# Minibinder mutations against phosphocarrier protein HPr

The target is phosphocarrier protein HPr from Eubacteriales: MKYFDYTIQNPTGLHARPASNLIMTARTWQSEITLEKGEKTANPKSLMSVLALNVNQGDTIRITATGVDEEEAIAGMEEFVKKNL

The starting minibinder is: SLTVAEGIDIIVNSLAAFEESPEKYDEDKLKEKVVNKLFELVSDKDDRKEIKELISEFFDLVKESIKEGNDEDIMMKEMRAFERLKDILESN

Modelled complex:
Amino acid sequence: MKYFDYTIQNPTGLHARPASNLIMTARTWQSEITLEKGEKTANPKSLMSVLALNVNQGDTIRITATGVDEEEAIAGMEEFVKKNL
Amino acid sequence: SLTVAEGIDIIVNSLAAFEESPEKYDEDKLKEKVVNKLFELVSDKDDRKEIKELISEFFDLVKESIKEGNDEDIMMKEMRAFERLKDILESN
């Protein structure tokens, strides 16, 4: 299991379009990826689940990857959030 | 005093709850509750008709994702419907 925390920089937060792109990016690995804000956890395969986290600018999220390619998955996800969120 | 942001939260939270545990909800009653709440933001009859259609589409897409797994095509339809709904709500 590998994880990182990220504080959202994007002024509009994790709204529908970046949430969709995050989900599509997460699907490129075999590892199970989860997204958390505080005690809330989202299934990154469900757009509604991700949107329900209500992630805004300044919120800190945790992305966790568990699986055979977890190191590659966590590196890719970290690159994605730094470029887009 | 309902804002567009609060209306969006109601829709998203209702759909997420239904997706997680569909057996806990009467789908028709949940749809009606969501639609009636959104009508606090929108009075135009054509927009109200489209809102009803979009909310029905959301529930159908969520049911499809539960049954067949969430694939990219279903997710893109959800995103487009969501963007259209937001446009309606923001236009009043």

All structures and binding effects described here come from computational prediction, and none has been measured.

1. What happens when the binder's first helix trades an acid for a hydrophobic side chain, with E19->M? The mutation is predicted to be harmful relative to the starting design, our template. Binder E19 donates no proton but accepts a hydrogen bond from target S46, a role that methionine fills poorly. The variant cannot be placed on the target with confidence, so the lost bond is only a likely explanation.

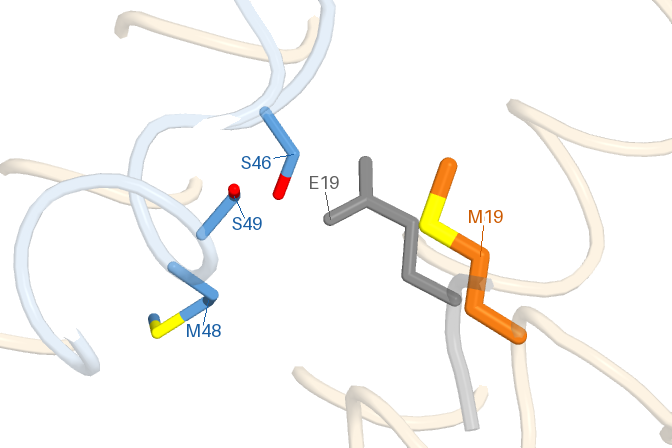
E19->M is shown near target S46, M48 and S49, with the old side chain in gray, the new one in orange and the target's residues in blue. The close-ups each come from a single predicted structure, whose polar contacts are dashed; the description keeps to bonds found in a majority of the models.

2. Can the binder's fourth helix give up a charge while keeping nearly the same shape, as in E83->Q? This is computed to be unfavorable. In the template, E83 forms a salt bridge with target R17. Glutamine has similar reach and can still make hydrogen bonds, but it offers the arginine no opposite charge. No reliable complex emerges for the variant, and the inference is that the charge itself matters.

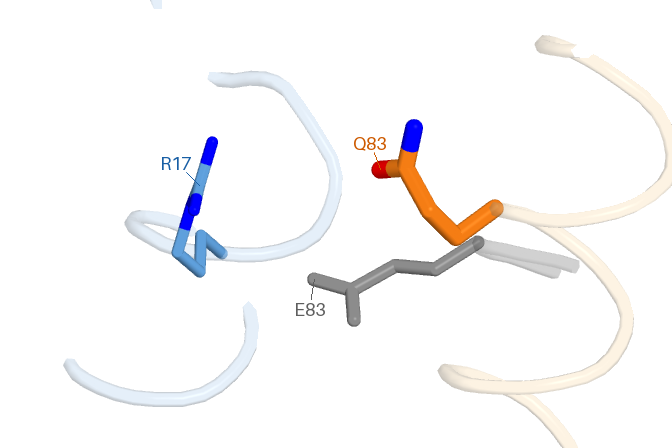
E83->Q is shown beside target R17.

3. How does an aromatic ring fare earlier in that helix, with M75->Y? It is predicted to be harmful. Binder M75 rests against S20, I23 and M24 on a target helix. Methionine can bend to follow such a surface, whereas tyrosine is broad, rigid and tipped with a hydroxyl. A poor fit is plausible, although the variant's placement is too uncertain to show one.

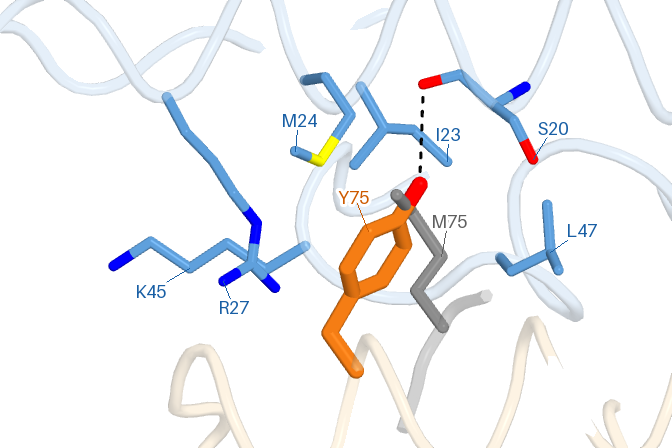
M75->Y is shown with target S20, I23, M24, R27, K45 and L47.

4. What about M79->H, one turn along the same binder helix? The change is computed to be unfavorable. M79 only grazes target A16, R17, S20 and L47 in the template, and the histidine variant has no dependable bound arrangement, so the contacts explain little. Perhaps a polar ring sits less comfortably there than a flexible, nonpolar chain.

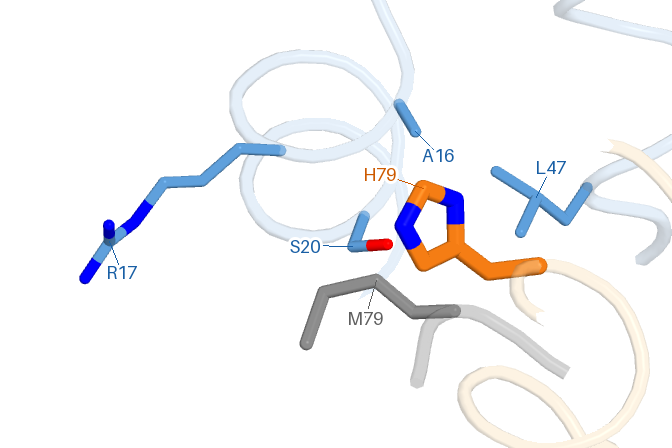
M79->H is shown among target A16, R17, S20 and L47.

5. Suppose a binder charge is reversed, with E83->K: what follows? The reversal is predicted to be harmful. It puts a positive side chain where the template has an acid paired with target R17, and the binder's position becomes uncertain. Taken with round 2, this suggests that a long polar side chain is not enough and that the site prefers a negative charge.

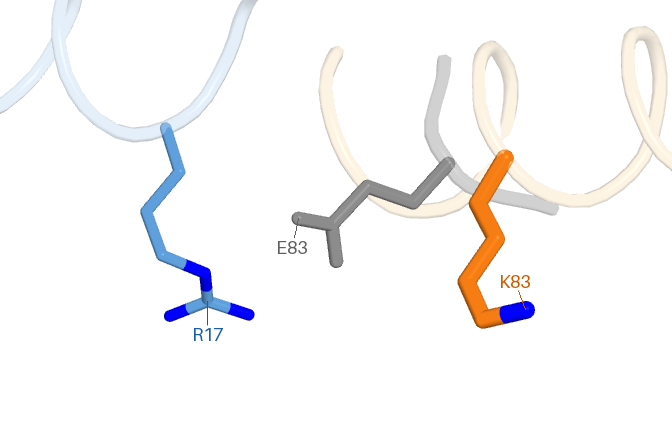
E83->K is shown next to target R17.

6. Does it matter if another acid on the binder's fourth helix turns aromatic, through E72->Y? This mutation is predicted to be harmless, with no real gain, so the template keeps E72. Glutamate lies against target M24, and tyrosine does the same. The contact probably relies on the carbon portion of the side chain, which either residue can supply.

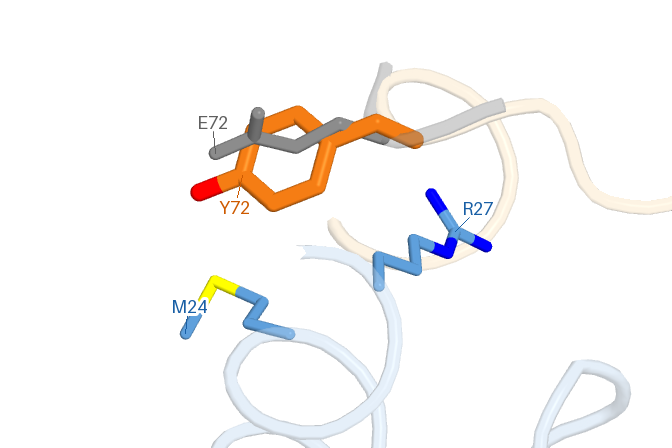
E72->Y is shown with target M24 and R27.

7. How does a small amide do in the binder's first helix, with E19->N? The result is computed to be unfavorable. Asparagine can form hydrogen bonds, but it is neutral and shorter than the glutamate that reaches target S46. With no trustworthy model of the new contacts, we can only infer from this and round 1 that reach, charge or both are important.

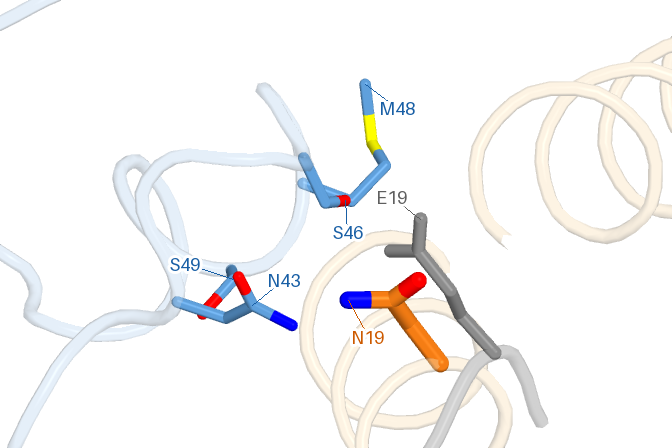
E19->N is shown near target N43, S46, M48 and S49.

8. What comes of lengthening a hydrophobic binder side chain, with V12->M? The longer residue is predicted to be harmful. V12 nestles against target L51 and A52, and the methionine variant settles into no convincing complex. Since both side chains are nonpolar, size or shape is the likelier cause: the helices may lie too close here to admit much more than valine.

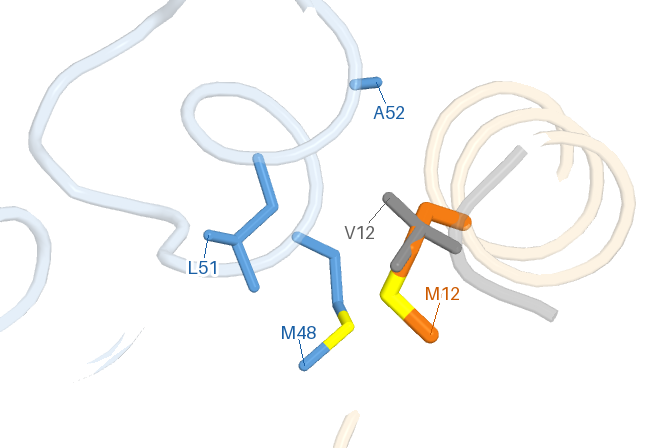
V12->M is shown with target M48, L51 and A52.

9. And if the binder takes L15->P, a turn farther along? This is predicted to be very harmful. L15 makes hydrophobic contact with target M48 in the template, while the proline variant cannot be reliably positioned. Proline lacks both leucine's reach and the backbone NH that a helix uses for hydrogen bonding, so it may disturb the first helix as well as the contact.

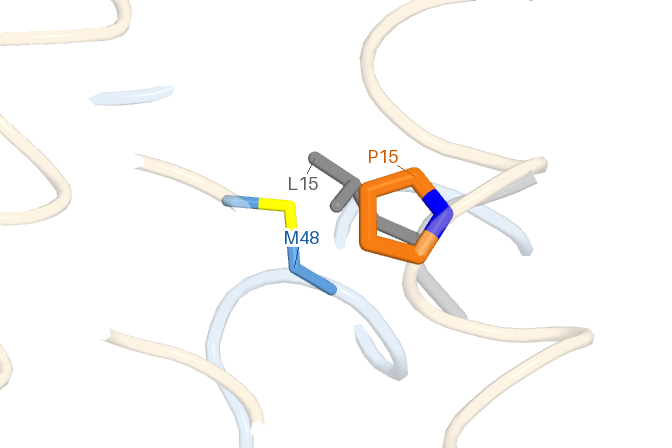
L15->P is shown near target M48, with the variant laid onto the earlier design's pose.

10. What does N70->F do in the loop before the binder's fourth helix? It is computed to be strongly favorable, and this variant becomes the template. N70 has a hydrogen bond from its backbone to target R27 and another to the backbone of target K45, a residue it also leans on. F70 instead lies against target I23, M24 and R27. Covering that largely nonpolar patch, next to where binder M75 sits, appears to be worth more than the polar contacts given up.

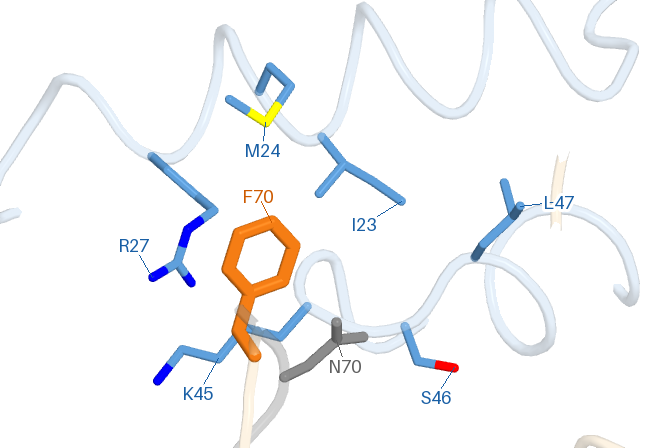
N70->F is shown with target I23, M24, R27, K45, S46 and L47.

11. With F70 in place, what is the effect of D9->Q in the binder's first helix? The mutation is predicted to be very helpful, and it joins F70 in the template. D9 merely brushes target N54, whereas Q9 rests against it and forms a hydrogen bond to the backbone of target L51. Glutamine's extra length and its amide, which can donate to a backbone carbonyl, probably make this possible. Elsewhere, binder F82 gains contact with target L47 and binder F58 parts from target M48.

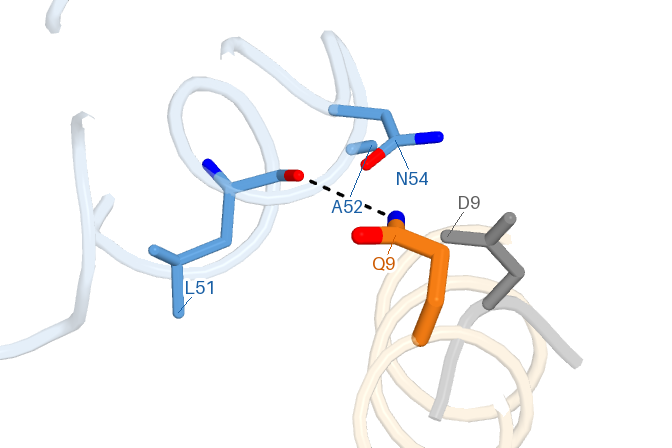
D9->Q is shown beside target L51, A52 and N54.

12. How does this template respond to a large ring, with V12->W? The substitution is computed to be strongly unfavorable. Valine touches both L51 and A52 of the target, but tryptophan keeps only L51. Binder V62 also loses its contact with target M48, and the salt bridge from binder E83 to target R17 disappears. The bulk seems to shift the wider interface, in keeping with the space limit suggested by round 8.

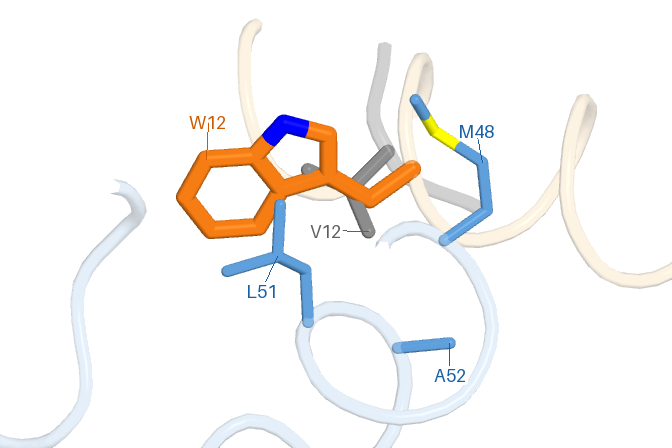
V12->W is shown with target M48, L51 and A52.

13. What should we expect from E19->P in the binder? It is predicted to be very harmful. In the current template, E19 forms its hydrogen bond with target S46 and also lies against target M48, while proline holds no consistent contact with the target. Binder M75 loses touch with target L47, although binder F58 regains target M48. Like methionine and asparagine, proline removes the long acidic side chain, and it may distort the helix too.

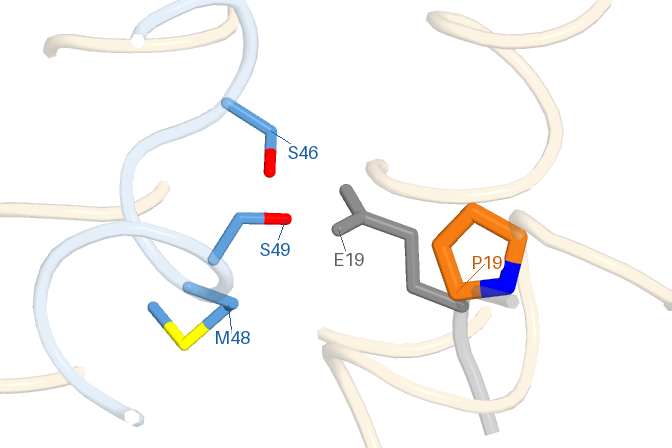
E19->P is shown near target S46, M48 and S49.

14. Does a small branched residue make a difference on the binder's fourth helix, with E72->V? The effect is computed to be about neutral, and the template is unchanged. Valine maintains the contact with target M24, though binder F70 no longer touches that residue. Glutamate, tyrosine and valine have all served similarly at position 72, which suggests that it asks for no particular chemistry.

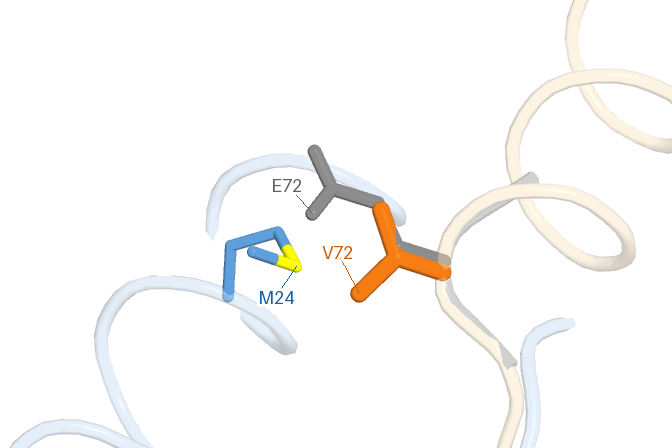
E72->V is shown beside target M24.

15. What if a binder ring gives way to a flexible chain, with F82->M? The swap is predicted to be harmless but brings no clear benefit, so F82 stays. Phenylalanine contacts target A16, L47, M48 and L51, and methionine retains A16 and M48. Meanwhile, binder F58 comes into contact with target M48 as binder V62 leaves it. That rearrangement may compensate, but the contacts do not fully explain why the smaller footprint costs so little.

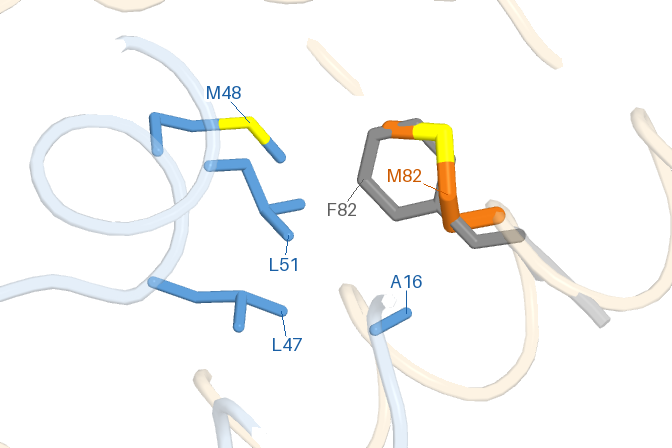
F82->M is shown among target A16, L47, M48 and L51.

16. How does an acid fare in the binder's loop, with F70->E? It is computed to be unfavorable, and the template keeps F70. The ring's packing against target I23, M24 and R27 is replaced by a hydrogen bond from the E70 backbone to target R27, another to the backbone of target L47, and contact with target S46. Binder F82 also loses target L47. As with asparagine, polar contacts here seem a poor exchange for covering the nonpolar patch.

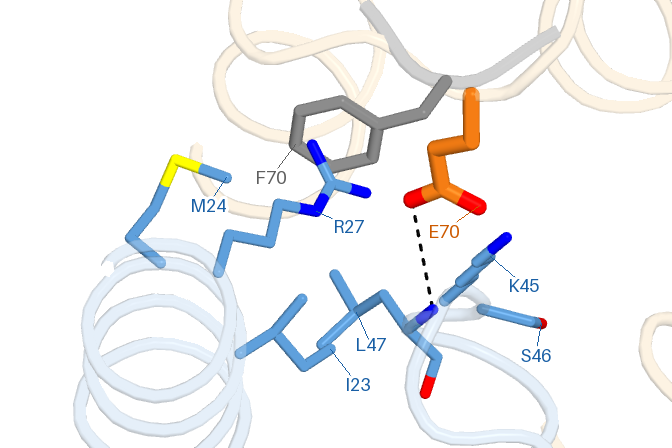
F70->E is shown with target I23, M24, R27, K45, S46 and L47.

The best design overall is the template from round 11, which carries N70->F and D9->Q and is predicted to be far more favorable for binding than the start: SLTVAEGIQIIVNSLAAFEESPEKYDEDKLKEKVVNKLFELVSDKDDRKEIKELISEFFDLVKESIKEGFDEDIMMKEMRAFERLKDILESN

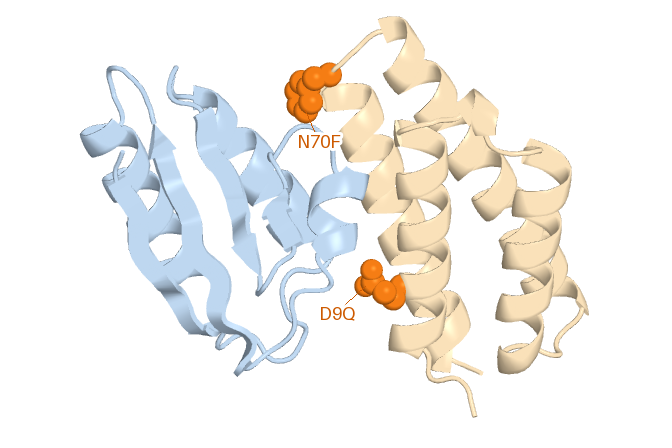
The final complex is shown with the target in pale blue, the binder in pale orange and the side chains that differ from the start, Q9 and F70, as orange spheres.

What, then, does HPr want from a binder? The predictions favor nonpolar cover over two helical patches. On one, binder F70 and M75 lie across target I23 and M24, with binder M79 alongside at target A16, R17 and S20. An aromatic ring does best of the residues tried at position 70, and flexible methionine at 75 and 79. On the other, binder L15, A16, V62, E78 and F82 gather around target M48, while a compact V12 meets target L51 and A52.

Around these patches, the predictions favor well-matched polar side chains: glutamine at binder position 9 for the backbone of target L51, glutamate at 19 for target S46, and a negative charge at 83 for target R17. Binder position 72 tolerates varied chemistry, and 82 accepts methionine as well as phenylalanine. The modelled results argue against added bulk at 12, tyrosine at 75, histidine at 79, asparagine or glutamate at 70, loss of the acid at 19 or 83, and proline in the first helix.